# Side-chain substitutions in a nanobody against a Roseateles regulator

The target was a helix-turn-helix transcriptional regulator from Roseateles, possibly a single domain of it.

Target sequence: MIATVAAGEGRALQHLARYREQVERHYRRQPPVAELAAPLGITPTQLNRLCRRHLHCSALAVLHQRVLLEAKRELGYTNLMVRQIADGLGFADPAYFTRFFLKHTGRAPTEWREHGGGR

The binder was a nanobody (VHH) of 113 residues.

Starting sequence: EVQLVESGGGVVQPGGSLRLSCVASRITVSDKIMAWYRQTPGNQRDWLATITDDGILHYADSVKGRFTVSRDNAKNTVYLQMNSLRPEDTALYYCRDLLRNYWGQGTLVTVSS

Computed backbone of the complex, before any changes:
Amino acid sequence: MIATVAAGEGRALQHLARYREQVERHYRRQPPVAELAAPLGITPTQLNRLCRRHLHCSALAVLHQRVLLEAKRELGYTNLMVRQIADGLGFADPAYFTRFFLKHTGRAPTEWREHGGGR
Amino acid sequence: EVQLVESGGGVVQPGGSLRLSCVASRITVSDKIMAWYRQTPGNQRDWLATITDDGILHYADSVKGRFTVSRDNAKNTVYLQMNSLRPEDTALYYCRDLLRNYWGQGTLVTVSS
């Protein structure tokens, strides 16, 4: 009984660990969630359910959190132009990156950089 | 001719409250990323708060817990509720459409005894 429940939770946590590995390998392309879920052998619906239950956000939000983290690191620790950062993180153009960054931080990328990376 | 008009500034004692308004014309604030800034003489404009098009709120550490940004779509207005005001909050306050880079003319807030 307890072993059966532990095995079910273990498999859910294993799927999430594998999802995070897929995100780490591929986040610069920003692939669709379905593409990231396929190697796990589960549907995007199942993956989203696991992410909401255990991580309290959608599968897409997990991907976006990793992209945002890298954007902040590159803005803070490199001299790359905003368009170079956007291109290297899989944004079709810098305007989409700027909107993404504004929505997640409340500030434009250039503003973020000028003020010491989020302070 | 897009216009953002701030109002509600004035003189208030430390610990007091004010609510600033930013009324927009020729744009609809409900689907915009709107922000509040302030500026003191000799300094650059400081970001304070952002309300995103999907309603997510962001705040600078210096005002978190004291200031609240909100929006009333029926009045096409963005608000900044400022509580527990301090002398260092004395500044000219601006609203901004972040993506389109439209700014208001500002409203002056003075916090002094």
């Amino acid at each position: 009984m307890i072993a059966t429940v532990a095995a079910g939770e273990g498999r859910a946590l294993q799927h999430l660990a594998r999802y995070r590995e897929q995100v780490e390998r591929h986040y610069r392309r920003q692939p669709p969630v379905a593409e990231l879920a396929a190697p796990l052998g589960i549907t995007p619906t199942q993956l989203n359910r696991l992410c909401r239950r255990h991580l309290h956000c959608s599968a897409l939000a997990v991907l976006h959190q990793r992209v945002l983290l890298e954007a902040k690191r590159e803005l803070g620790y490199t001299n790359l132009m905003v368009r170079q950062i956007a291109d290297g993180l899989g944004f079709a153009d810098p305007a989409y990156f700027t909107r993404f960054f504004l929505k997640h931080t409340g500030r434009a990328p250039t503003e973020w950089r000028e003020h010491g990376g989020g302070r | 001719e897009v216009q953002l008009v701030e109002s509600g500034g004035g003189v208030v004692q430390p610990g007091g409250s004010l609510r600033l308004s930013c009324v927009a014309s020729r744009i609809t604030v409900s689907d915009k990323i709107m922000a509040w800034y302030r500026q003191t003489p000799g300094n650059q404009r400081d970001w304070l708060a952002t309300i995103t098009d999907d309603g997510i709120l962001h705040y600078a550490d210096s005002v978190k817990g004291r200031f609240t940004v909100s929006r009333d779509n029926a009045k096409n207005t963005v608000y900044l509720q400022m509580n527990s005001l301090r002398p260092e909050d004395t500044a000219l306050y601006y609203c901004r459409d972040l993506l389109r880079n439209y700014w208001g003319q500002g409203t002056l807030v003075t916090v002094s005894s």

Numbering runs sequentially along each chain rather than following an antibody scheme. All structures and binding changes were computed by a predictive model, not measured.

The site lay near the target's C terminus, where a helix bearing L102, K103, H104 and T105 led through a loop containing G106 and R107 to helical E111. The binder's CDR2 loop met target K103 through G106, while CDR1 and CDR3 rested against target L102. Binder framework residues W47 and Y37 touched the target's loop and E111, respectively.

Each trial began from the best design so far, called the template.

## Trial 1: R to Q at position 96

Binder R96, in CDR3, formed a salt bridge with target E111. When Q replaced it, binding was predicted to weaken, and the template was kept. The variant could not be placed reliably on the target. Glutamine is shorter and neutral, so loss of the charge pair was the likely cause.

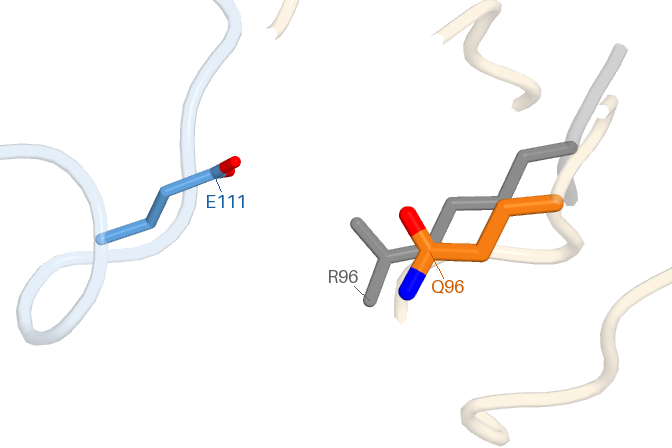
R to Q at binder position 96, with the old side chain in gray, the new one in orange and target E111 in blue. Throughout, dashed lines are the polar contacts of just the one model drawn; some don't hold up in repeat predictions, and the text doesn't count them.

## Trial 2: H to F at position 58

Binder H58, in CDR2, hydrogen-bonded to the backbone of target K103 and lay against H104, T105 and G106. It was changed to F. The predicted outcome was a steep decline, with no dependable bound structure. Phenylalanine keeps a flat ring but lacks histidine's nitrogens, which suggested that polarity mattered here.

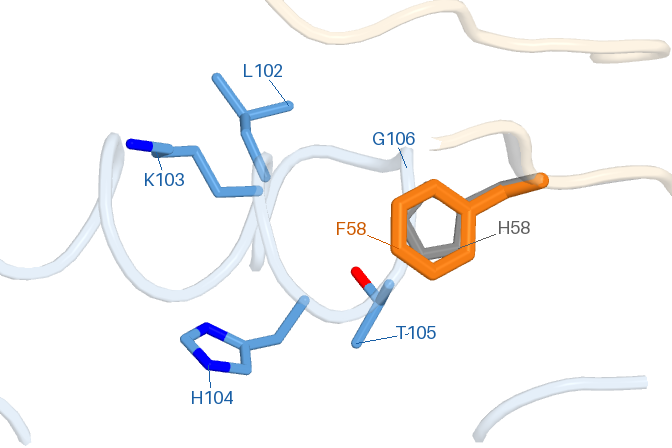
H to F at position 58, overlaid on the template's pose beside target L102 through G106.

## Trial 3: H to I at position 58

Isoleucine was tried in place of the same histidine at the end of the target helix. The computed outcome for engagement was a large loss, and the binder's position was uncertain. A branched hydrocarbon probably supplied neither the flat face nor the backbone hydrogen bond.

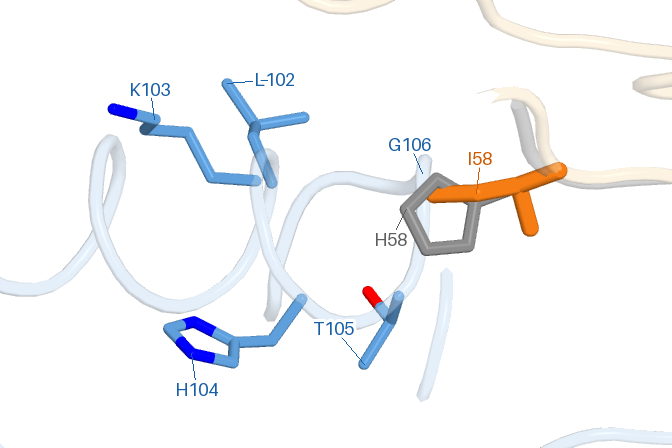
H to I at position 58, superimposed on the template's pose with target L102 through G106.

## Trial 4: K to D at position 32

Binder K32, in CDR1, had no steady contact with the target. Its substitution by D was flagged as probably tighter in the predictions, and the variant became the template.

D32 made no lasting contact either, so contacts did not explain the gain. One possibility was longer-range electrostatics, since trading a positive charge for a negative one could suit a site rich in lysine and arginine.

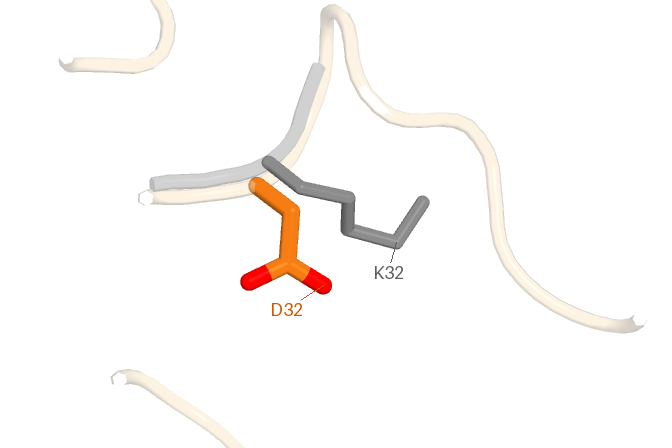
K to D at position 32, with no target residue near enough to be drawn.

## Trial 5: L to W at position 98

Binder L98, in CDR3, made a hydrophobic contact with target L102. With W there, the modelled interaction was strongly disfavoured, and no clear binding arrangement emerged. Tryptophan is also hydrophobic, but its rigid double ring may have been too large for the space.

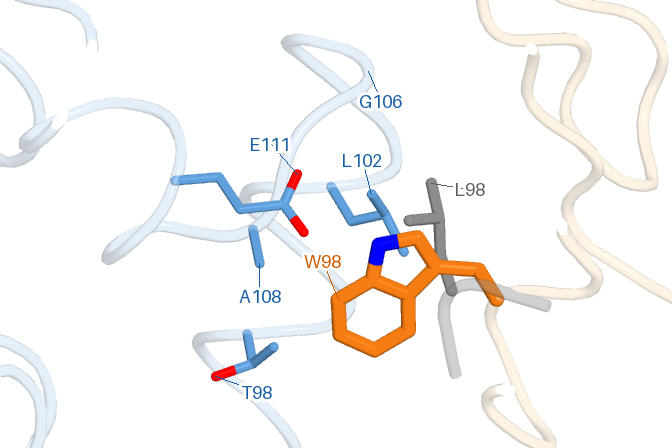
L to W at position 98, with target T98, L102, G106, A108 and E111.

## Trial 6: H to N at position 58

The template still used H58 to bond to the backbone of target K103. When N was introduced, binding was predicted to weaken sharply, leaving no trustworthy structure to inspect. Asparagine can mimic some of histidine's hydrogen bonding, so polarity without a ring seemed insufficient.

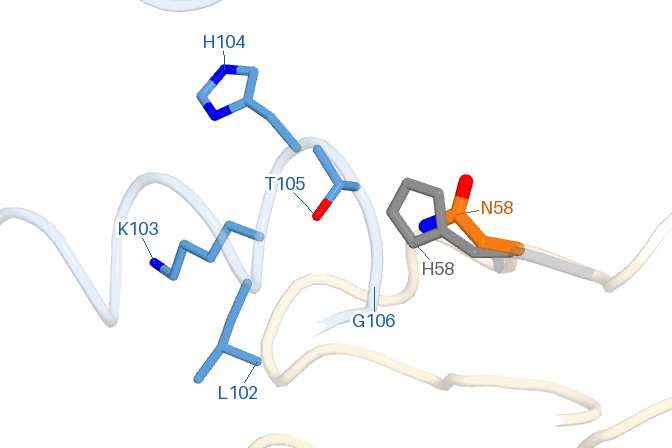
H to N at position 58, laid onto the template's pose near target L102 through G106.

## Trial 7: L to M at position 98

Binder L98, resting on target L102, was changed to M. The predicted outcome for binding was an improvement, and M98 joined D32 in the template.

Methionine touched the same target leucine. Similar in size to leucine but unbranched and flexible, it plausibly settled more comfortably into a space that could not take tryptophan.

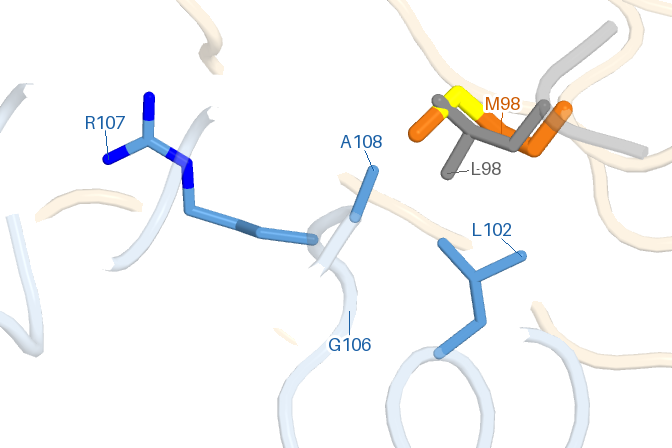
L to M at position 98, with target L102, G106, R107 and A108.

## Trial 8: T to I at position 52

Binder T52, in CDR2, leaned against target K103. The computed outcome of replacing it with I was a large loss of engagement.

I52 still touched K103, but binder W47 lost its hydrogen bond to the backbone of target G106. Exchanging a hydroxyl for a larger nonpolar group may have shifted the binder enough to disturb another part of the interface.

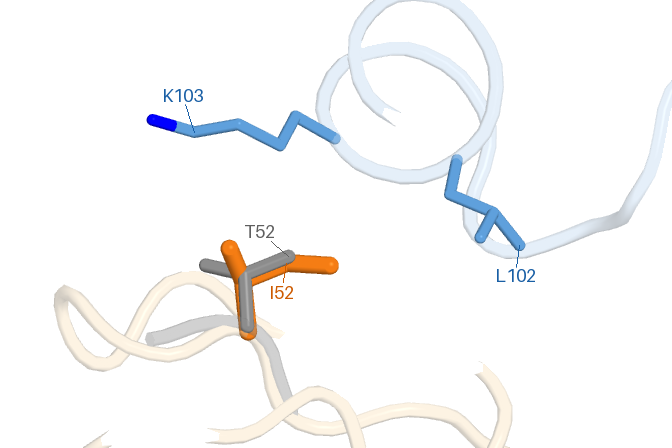
T to I at position 52, with target L102 and K103.

## Trial 9: T to S at position 52

Serine kept the hydroxyl of binder T52 beside target K103 but removed its methyl group. The prediction flagged this variant as probably looser than the template. S52 had no persistent target contact, suggesting that the methyl provided useful packing.

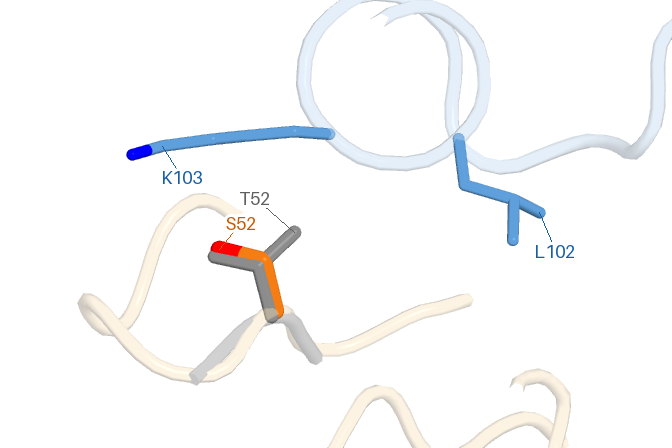
T to S at position 52, with target L102 and K103.

## Trial 10: I to T at position 56

Binder I56 lay in CDR2 without consistently touching the target. With T in its place, the modelled interaction was essentially unaffected, and the template kept I56. T56 formed no steady contact either, probably explaining why a smaller, more polar residue mattered little.

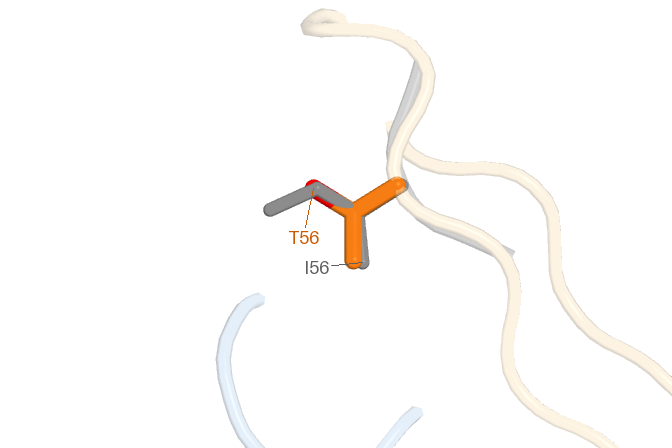
I to T at position 56, with no target residue close enough to show.

## Trial 11: T to W at position 52

Tryptophan put a much larger side chain where binder T52 met target K103. When it was applied, binding was expected to weaken greatly, and the prediction gave no settled orientation. Crowding was a likely cause, consistent with the result for isoleucine.

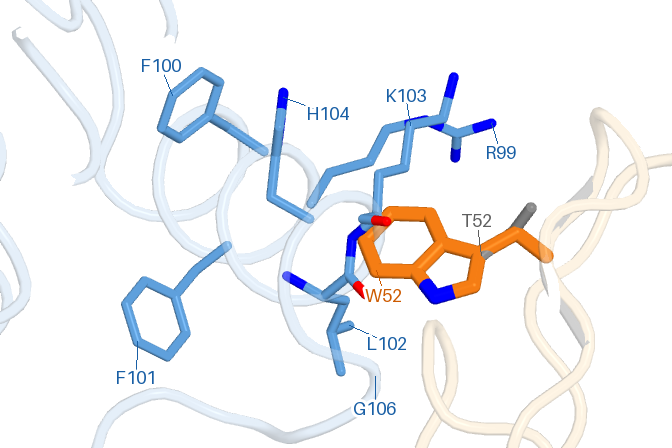
T to W at position 52, overlaid on the template's pose with target R99 through H104 and G106.

## Trial 12: D to Y at position 53

Binder D53, in CDR2, had initially paired with target K103, and in this template it formed a salt bridge with target R99 too. It was changed to Y. The predicted outcome was a severe decline, with the bound geometry unresolved. A neutral ring presumably could not replace a carboxylate between positive side chains.

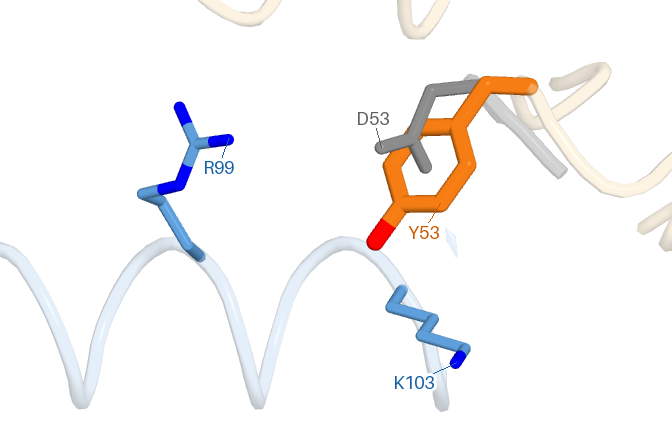
D to Y at position 53, with target R99 and K103.

## Trial 13: D to W at position 53

Binder D53, the partner of target R99 and K103, was next replaced by W. The computed outcome for engagement was a heavy loss.

W53 lay against K103, but the salt bridges were gone, and binder W47 lost its hydrogen bond and packing with target G106. Both missing charge and added bulk could have contributed.

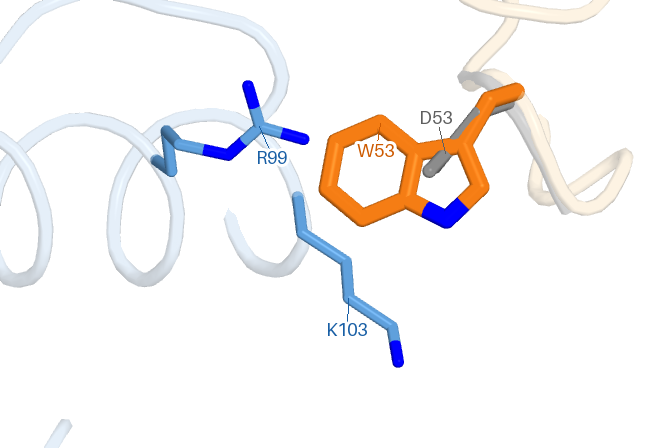
D to W at position 53, with target R99 and K103.

## Trial 14: H to Y at position 58

Tyrosine replaced binder H58 along target K103 through G106. Its predicted binding was flagged as probably indistinguishable from the template's, so H58 stayed.

Y58 hydrogen-bonded to the backbones of target K103 and H104 and packed along K103 through G106. Binder I33 gained contact with K103, while binder W47 lost its bond and packing with G106, so gains and losses may have cancelled. Among the residues tried here, only H and Y combined a flat ring with a polar group, apparently what the position needed.

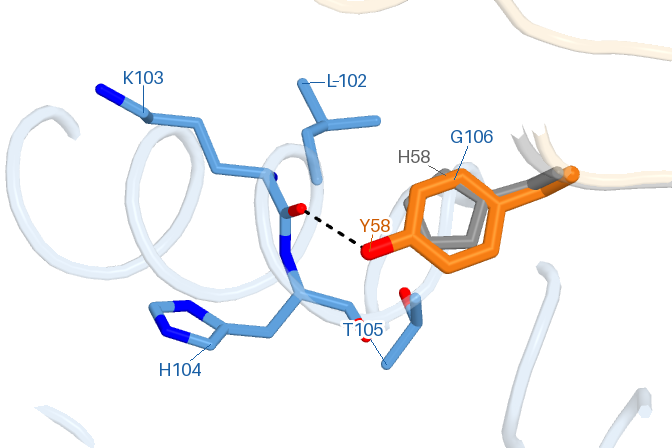
H to Y at position 58, with target L102 through G106.

## Trial 15: T to Y at position 50

Binder T50, in CDR2, sat against target G106 and hydrogen-bonded to its backbone. In the Y variant, interaction was predicted to be strongly disfavoured, and new contacts could not be assigned with confidence. Glycine lets a partner approach closely, which probably left too little room for tyrosine.

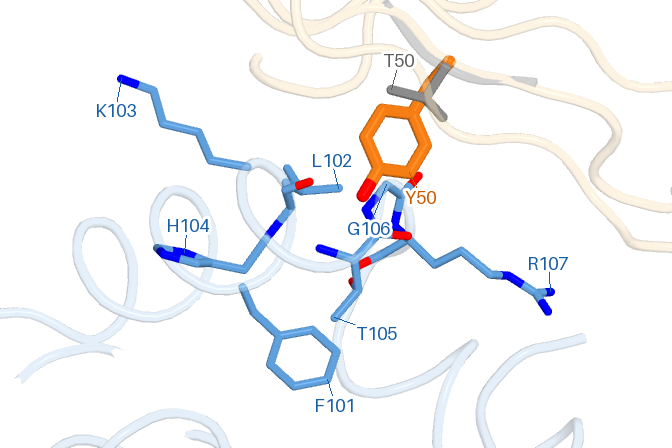
T to Y at position 50, superimposed on the template's pose with target F101 through R107.

## Trial 16: H to D at position 58

Aspartate brought a negative charge to where binder H58 bonded to the backbone of target K103. With this substitution, binding was expected to weaken markedly, and no reliable complex was obtained. Aspartate lacks a ring and may also have been repelled by carbonyl oxygens at the helix end.

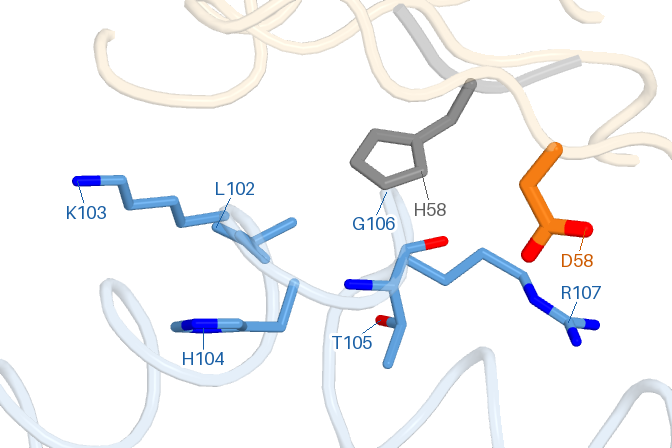
H to D at position 58, with target L102 through R107.

## Trial 17: R to N at position 96

Binder R96, still paired with target E111, was changed to N. The predicted outcome for binding was a large decline. N96 held no steady contact with the target. Like glutamine, it probably lacked both the charge and the reach to pair with E111.

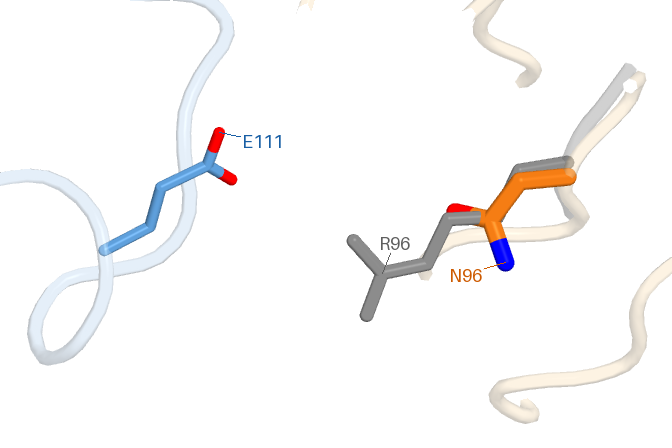
R to N at position 96, with target E111.

## The best design

The best design carried K to D at position 32 and L to M at position 98. Its predicted binding was far better than the starting design's, with moderate confidence in the modelled interface.

Final sequence: EVQLVESGGGVVQPGGSLRLSCVASRITVSDDIMAWYRQTPGNQRDWLATITDDGILHYADSVKGRFTVSRDNAKNTVYLQMNSLRPEDTALYYCRDMLRNYWGQGTLVTVSS

Relative to the start, binder D53 gained a salt bridge with target R99, binder L99 moved from target L102 to R99, and binder W47 also reached target R119. The initial salt bridge between binder D54 and target K103 was no longer seen. These shifts could not be assigned to either substitution alone.

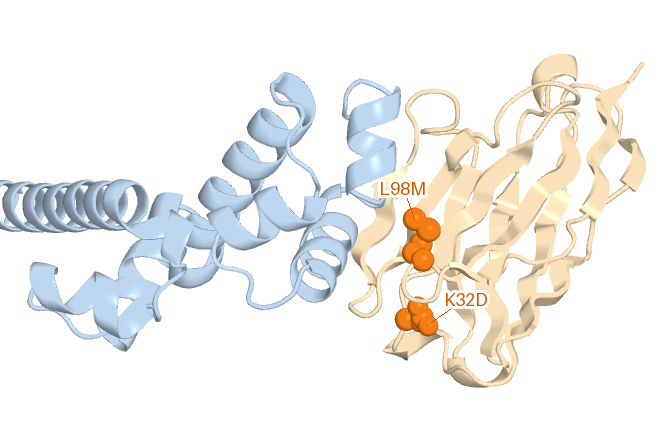
The whole final complex, with the target in pale blue, the binder in pale orange and the substituted side chains as orange spheres.

## What this target wanted from a binder

The predictions favoured complementary charges: an acidic side chain at binder position 53 for target R99 and K103, and a long basic one at 96 for target E111. Aspartate was also preferred to lysine at 32, despite making no steady contact.

Along target K103 through G106, they favoured compact threonines at binder positions 50 and 52 and a hydrogen-bonding ring, H or Y, at 58. Against target L102, flexible methionine did best at 98. Binder I33, Y37, W47 and L99 completed the interface but were never varied.

The changes to avoid, according to the predictions, were large aromatics at binder positions 50, 52, 53 and 98, loss of charge at 53 or 96, enlarging or trimming T52, and giving up either the ring or its polarity at 58.